A glutamate stands out among the lysines, arginines and nonpolar side chains on one helical face of ParE, a plasmid stabilization system protein from Bacteroidales. That face is our target, and the binder is a nanobody. Every structure and outcome here is a prediction, with no measured affinity behind it.

Target sequence: MVIKWLAPSRQSLKDIVAYYKKEYAENAALKLITEIRTSVERLKEFPELAAVEPLLMSRDKTYRSLVVTKTYKVIYYIENDIINISDIWDCRQSPETNKKKIKE

Starting nanobody: QVKLEESGGGLVQAGGSLRLSCAASGRTFDILVAGWFRQTPGKERELVAAIGISYSGTHYADSVKGRFTISRDNAKSTVYLQMNSLKPEDTAVYYCAAILDDEYGAYWGPGTQVTVSS

Structure prediction before any mutation:
Amino acid sequence: MVIKWLAPSRQSLKDIVAYYKKEYAENAALKLITEIRTSVERLKEFPELAAVEPLLMSRDKTYRSLVVTKTYKVIYYIENDIINISDIWDCRQSPETNKKKIKE
Amino acid sequence: QVKLEESGGGLVQAGGSLRLSCAASGRTFDILVAGWFRQTPGKERELVAAIGISYSGTHYADSVKGRFTISRDNAKSTVYLQMNSLKPEDTAVYYCAAILDDEYGAYWGPGTQVTVSS
Repeated sequence: MVIKWLAPSRQSLKDIVAYYKKEYAENAALKLITEIRTSVERLKEFPELAAVEPLLMSRDKTYRSLVVTKTYKVIYYIENDIINISDIWDCRQSPETNKKKIKE
Repeated sequence: QVKLEESGGGLVQAGGSLRLSCAASGRTFDILVAGWFRQTPGKERELVAAIGISYSGTHYADSVKGRFTISRDNAKSTVYLQMNSLKPEDTAVYYCAAILDDEYGAYWGPGTQVTVSS
């Protein structure tokens, strides 16, 4: 299977980098983003590894959430043998804030 | 597209030294942070060292502090890891990684094997 990073997920990576750059802690950004990408790579072998995301069960696509760290999870769905990385959620934000980042 | 490639790995006796290089090529983008990870079979990758490009300084894992030095040559778009006083426990595949100012996330190379014999 092929991994595709959709626009909201790329924006989330950018926001993570911008936050840690501003805090003079770019090593934390490198560690976090590498952990995110390493976790996502495991989906090539185990595409249904993560559970269905309850907050998105009403949507047209079957969204799954892969826990990466204590505070981040990756939102994705599988379609046409493509693993579509839809967003990266910061679990410190409200469920409604995170849910709104995924278009109906 | 951006490509990272490691070199300088190999077999070395304990107490010896190696210098790893990570060359970035492709379209010109600013490297925001670069670093080295290592992985042994069956274990997760460990961040060994990182260097911030906006002058945020260097970071080292406790297990390598005082023995390893990360540096960068901006003119060559190359990041180095000088590894001194090597121990058998340092045996791993070493991966270079970088975050670029192209907003597409992190990049990493295919890795280079370092083997430290007793």

Numbering runs sequentially along each chain, without an antibody scheme. The glutamate is the target's E26, and it begins hydrogen-bonded to S54 and S56 of the binder's CDR2. In CDR3, I99 rests against a nonpolar target patch of V17, A29, L30 and I33, while framework residues F37 and W108 lie around target T34. Each mutant is compared with the parent, the best design so far.

The first mutant changes I to R at position 53, in CDR2, and Y to W at position 104, in CDR3. The calculation favors it, and it becomes the parent. Y104 lies against target R10 alone, whereas the broader tryptophan ring also reaches W5, L13 and K14. I53 only grazes target E26, and the arginine replacing it sits near the like charge of K21. The added ring contact is a plausible source of the gain, but the mutations are not tested separately.

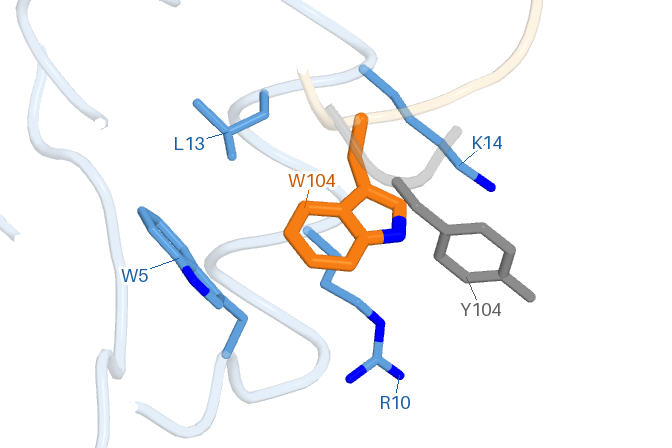
Y to W at position 104, with the old side chain in gray, the new one in orange, and target W5, R10, L13 and K14 in blue. Throughout, dashed lines are the polar contacts of just the one model drawn; some don't hold up in repeat predictions, and the text doesn't count them.

In CDR3, A to G at position 97 with D to L at position 101 is disfavored. Residue 97 stays at the edge of target L30. D101, however, gives up a salt bridge to target K21, and leucine hardly reaches that lysine. Losing a charge pair with nothing in return may be the cost, though glycine could also loosen the loop.

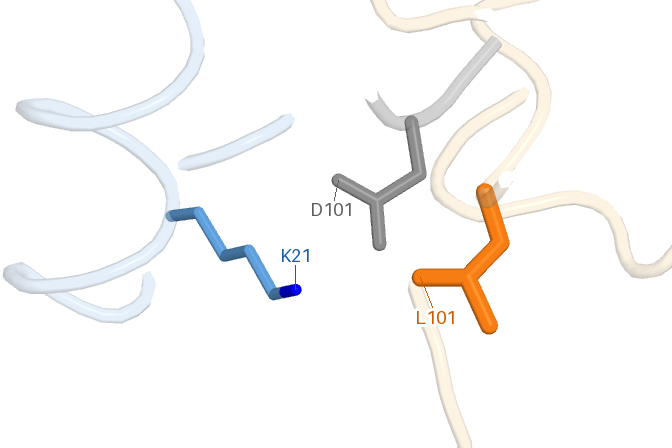
D to L at position 101, beside target K21.

Changing W back to Y at position 104, along with A to K at position 106, is strongly disfavored. No reliable pose emerges, so there are no new contacts to read. In the parent, the backbone of A106 hydrogen-bonds to target R37. A lysine there might be crowded or repelled, but the pair does not isolate it.

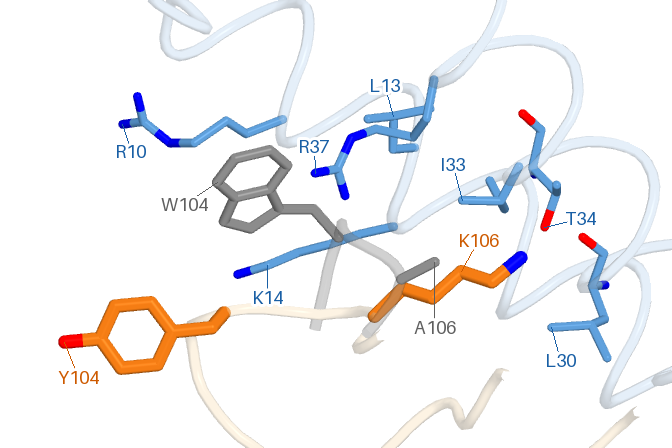
W to Y at position 104 and A to K at position 106, laid onto the parent's pose near target R10, L13, K14 and R37.

Y to R at position 55, in CDR2, is favored by the calculation and carried forward. The tyrosine has no lasting contact, while arginine lies against target Y24 and hydrogen-bonds to it. The neighboring R53 also benefits: it sheds its like-charge encounter, touches Y24, bonds to the backbone of K21 and forms a salt bridge with E26. One mutation thus appears to reseat the loop.

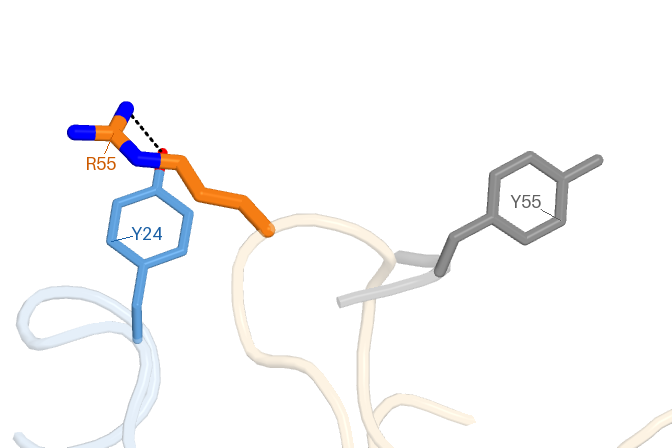
Y to R at position 55 beside target Y24, with the old binder laid onto the new pose.

L to I at position 100, in CDR3, makes essentially no difference, and the parent stays. Neither isomer contacts the target consistently. Contacts lost elsewhere, including the hydrogen bond from binder H59 to target N27, carry no evident penalty.

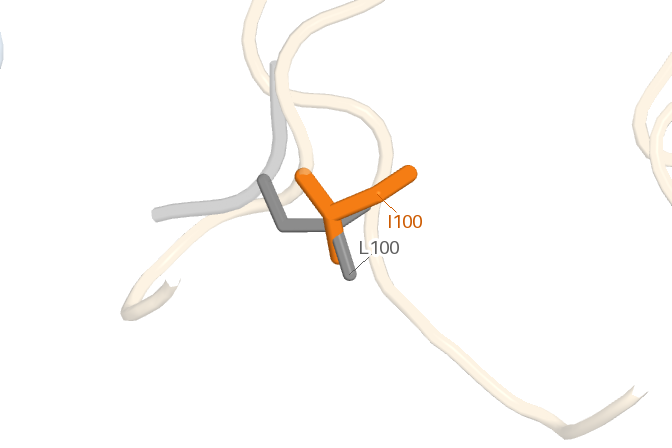
L to I at position 100, with no target residue near enough to draw.

The calculation disfavors R to L at position 55 combined with S to N at position 56. Both old residues touch target Y24, with R55 hydrogen-bonding to it and S56 to E26. Neither replacement holds a contact, and R53 loses its links to K21, Y24 and E26 too. The polar network of CDR2 seems to come apart as a unit.

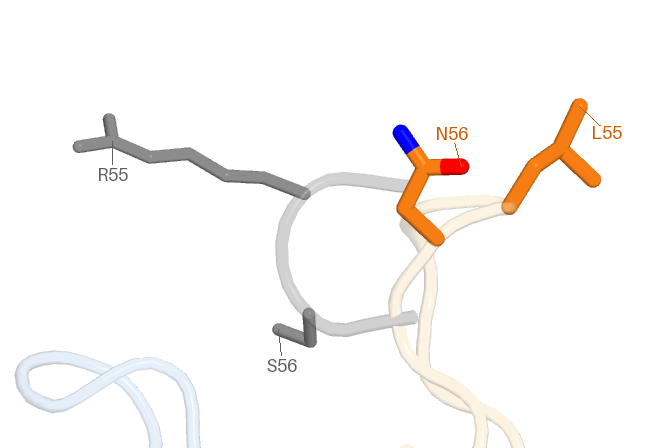
R to L at position 55 and S to N at position 56, with the old binder laid onto the new pose and no target residue in range.

E to I at position 103, in CDR3, is also disfavored. The glutamate only brushes target K14 and V17, and isoleucine only brushes K14, so direct contacts explain little. A negative charge may simply suit a neighborhood that includes target R10 and K14.

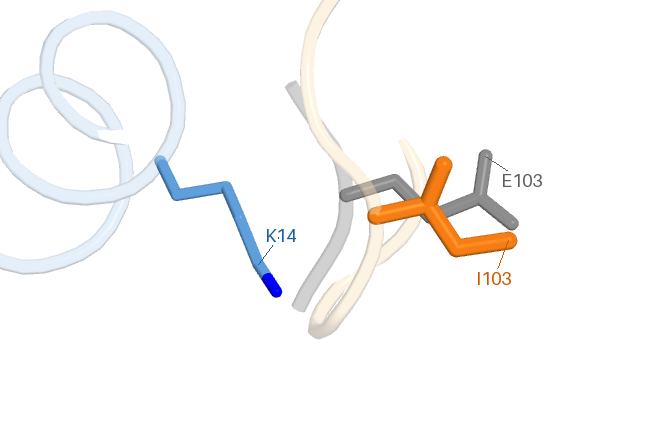
E to I at position 103, near target K14.

Next come L to F at position 32, in CDR1, and A to P at position 106, which the calculation strongly disfavors. L32 fits against target K21 and E26. Phenylalanine extends to V17 and A29 as well, but binder R53 loses its hydrogen bond, its salt bridge and its contact with Y24. Proline, which has no backbone NH, makes only glancing contacts, and the backbone bond to target R37 passes to binder G105.

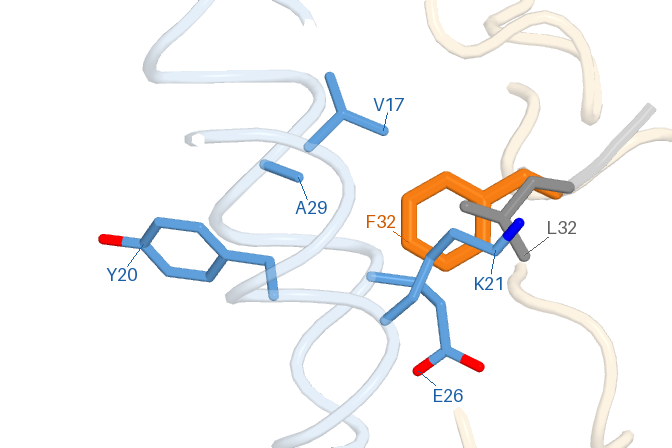
L to F at position 32, among target V17, Y20, K21, E26 and A29.

On its own, L to F at position 32 is again strongly disfavored, so the penalty does not require the proline. The ring adds target V17 to the leucine's contacts, and R53 loses the same interactions. The bulkier side chain probably disturbs the fit around K21 and E26. Touching more of the target does not guarantee a better design.

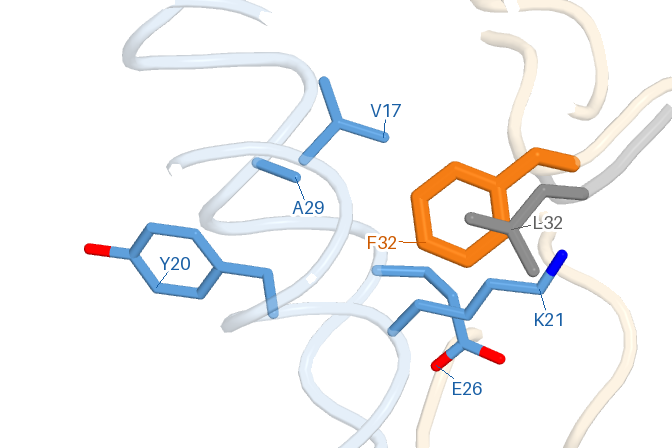
L to F at position 32 as a single mutation, with target V17, Y20, K21, E26 and A29.

The calculation disfavors R to Y at position 53. Arginine supplies a salt bridge to target E26, a bond to the K21 backbone and contact with Y24, whereas tyrosine keeps no consistent contact. Binder S54 gains a hydrogen bond to E26, but S56 leaves Y24. In this parent, the exchange apparently falls short.

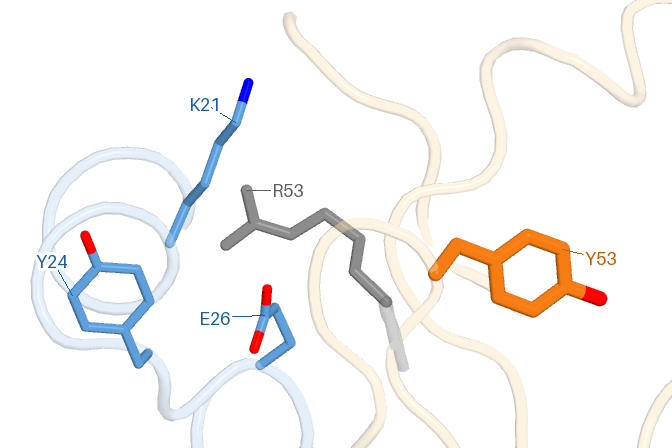
R to Y at position 53, near target K21, Y24 and E26.

A mutant with A to M at position 34, in CDR1, and I to L at position 99 is favored and becomes the parent. Residue 34 remains marginal to target L30. L99 keeps V17, A29 and L30 but lets go of I33. The gains lie elsewhere: binder V33 and G52 engage target N27, and E44 meets T38, although H59 and A106 lose their hydrogen bonds. This suggests a small reseating that neither mutation can claim alone.

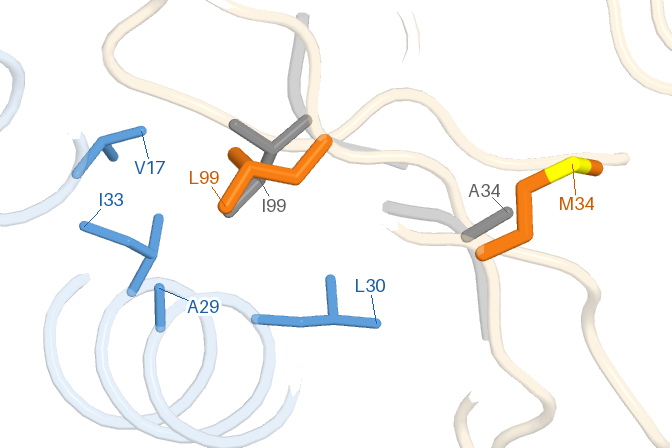
I to L at position 99 and A to M at position 34, with target V17, A29, L30 and I33.

L to G at position 100 is disfavored by the calculation. Either residue scarcely touches target V17, so the effect is presumably indirect. Several CDR3 residues gain contacts, while binder V33 loses target N27 and L30. Glycine may make the loop too flexible.

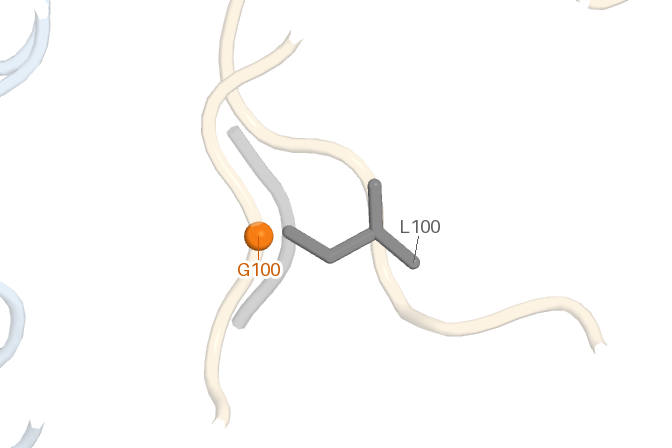
L to G at position 100, with no target residue close enough to show.

Combining L to G at position 100, D to E at position 101 and A to L at position 106 is disfavored too. E101 preserves the salt bridge to target K21, L106 settles against I33, T34 and R37, and binder E103 pairs with R10. However, R53 loses the K21 backbone and Y24. Since the glycine is unfavorable by itself, we cannot judge its companions.

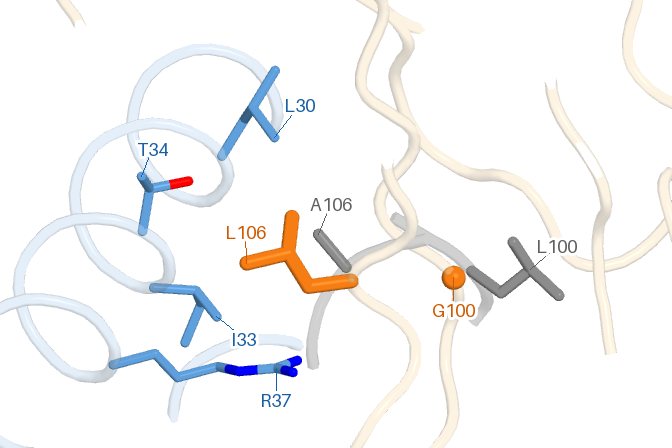
A to L at position 106 and L to G at position 100, with target L30, I33, T34 and R37.

For L to Y at position 32, the calculation is strongly unfavorable. Leucine's fit against target K21 and E26 gives way to a complex with no dependable pose. Taken with phenylalanine, this suggests too little room for an aromatic ring.

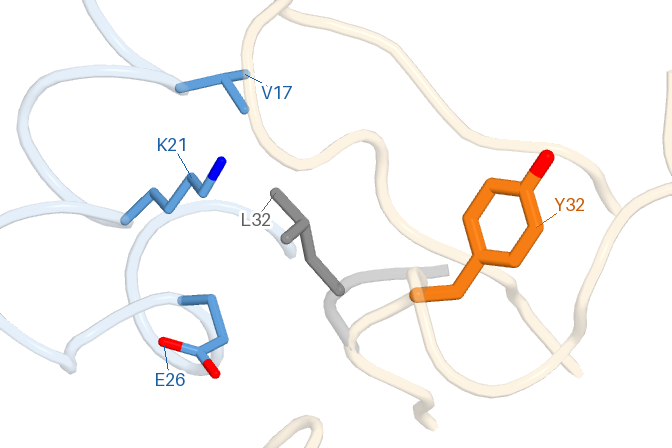
L to Y at position 32, laid onto the parent's pose near target V17, K21 and E26.

The calculation is indifferent to I to V at position 51, in CDR2, so the parent is retained. Both residues sit at the fringe of target N27, and removing one carbon changes no contact.

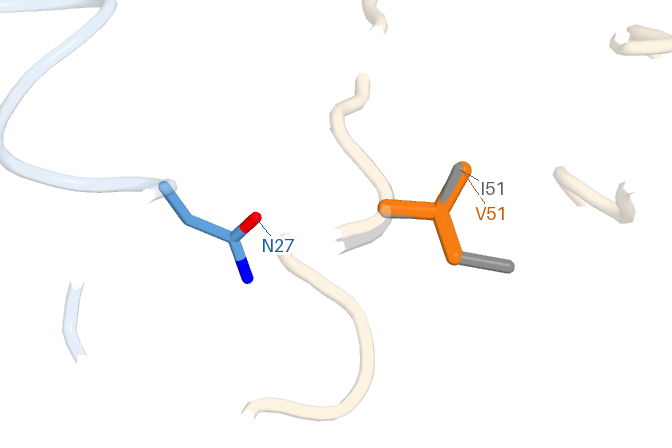
I to V at position 51, near target N27.

Reverting R to I at position 53 and W to Y at position 104 is about neutral, and the parent again stays. I53 loses the arginine's contacts, but binder R55 now forms a salt bridge with target E26. Y104 keeps W5, R10 and a backbone bond to R37 while releasing L13 and K14. Neither R53 nor W104 is therefore indispensable here, perhaps partly because R55 takes over the charge pairing.

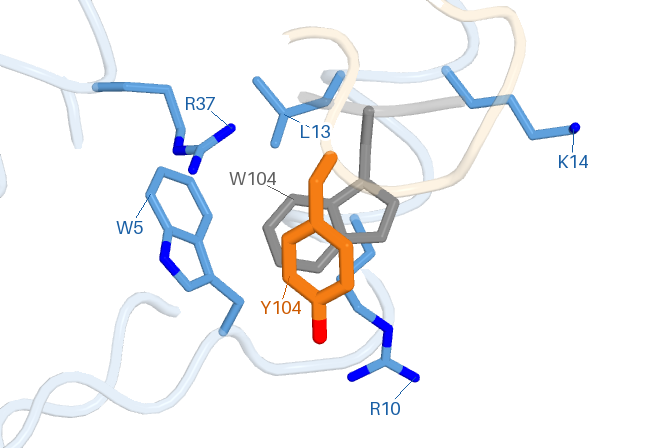
W to Y at position 104, with target W5, R10, L13, K14 and R37.

Another mutant changes L to V at position 100, D to I at position 101 and W to R at position 104. It is favored by the calculation and replaces the parent. V100 remains peripheral. I101 trades the salt bridge with target K21 for contact with K14, V17 and A18, which the earlier leucine at 101 does not achieve. R104 gives up the tryptophan's broad contact and bonds to target R37 through its backbone, despite their like charges. Binder E103 now lies against target R10. The new nonpolar contact may outweigh the losses, but no mutation is isolated.

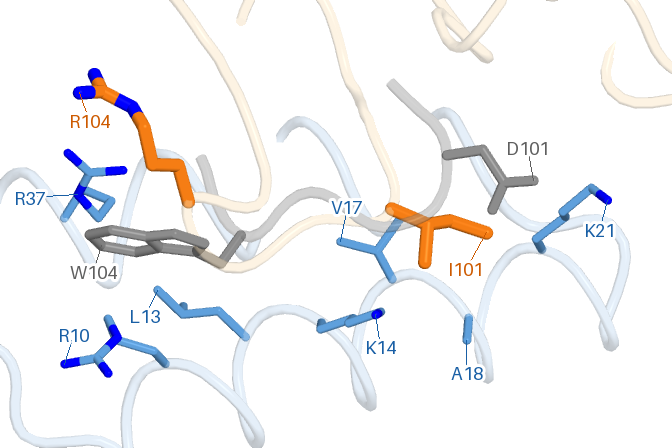
W to R at position 104 and D to I at position 101, with target R10, K14, V17, A18, K21 and R37.

This mutant is the overall best, with a confidently predicted interface, and is strongly favored over the start. It carries the new residues M34, R53, R55, L99, V100, I101 and R104.

Final nanobody: QVKLEESGGGLVQAGGSLRLSCAASGRTFDILVMGWFRQTPGKERELVAAIGRSRSGTHYADSVKGRFTISRDNAKSTVYLQMNSLKPEDTAVYYCAALVIDERGAYWGPGTQVTVSS

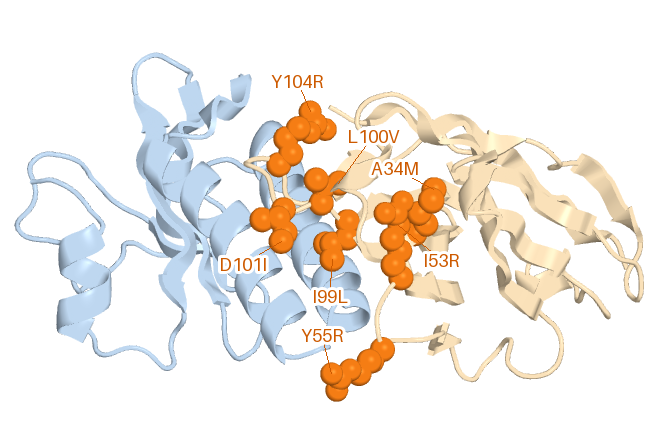
The final complex, with the target in pale blue, the binder in pale orange, and side chains that differ from the start as orange spheres.

For this target, the predictions favor aliphatic side chains at the center: leucine at binder position 99 over target V17, A29 and L30, isoleucine at 101 over K14, V17 and A18, and leucine at 32 against K21 and E26. Binder F37 and W108 supply aromatic contact around target T34, with A97 and A106 touching L30 and I33.

At the edges, the favored designs offer polar partners: serine at 56 for target E26, glutamate at 103 for R10, and a CDR3 backbone hydrogen bond for R37. Arginine at 55 helps when introduced, although neither it nor R53 is among the final model's steady contacts. Position 104 accommodates quite different side chains, depending on its neighbors.

The predictions argue most firmly against an aromatic ring at 32. They also disfavor tyrosine at 53, glycine at 100, isoleucine at 103, and replacing R55 and S56 together. Lysine at 106 is suspect, though it appears only alongside another mutation.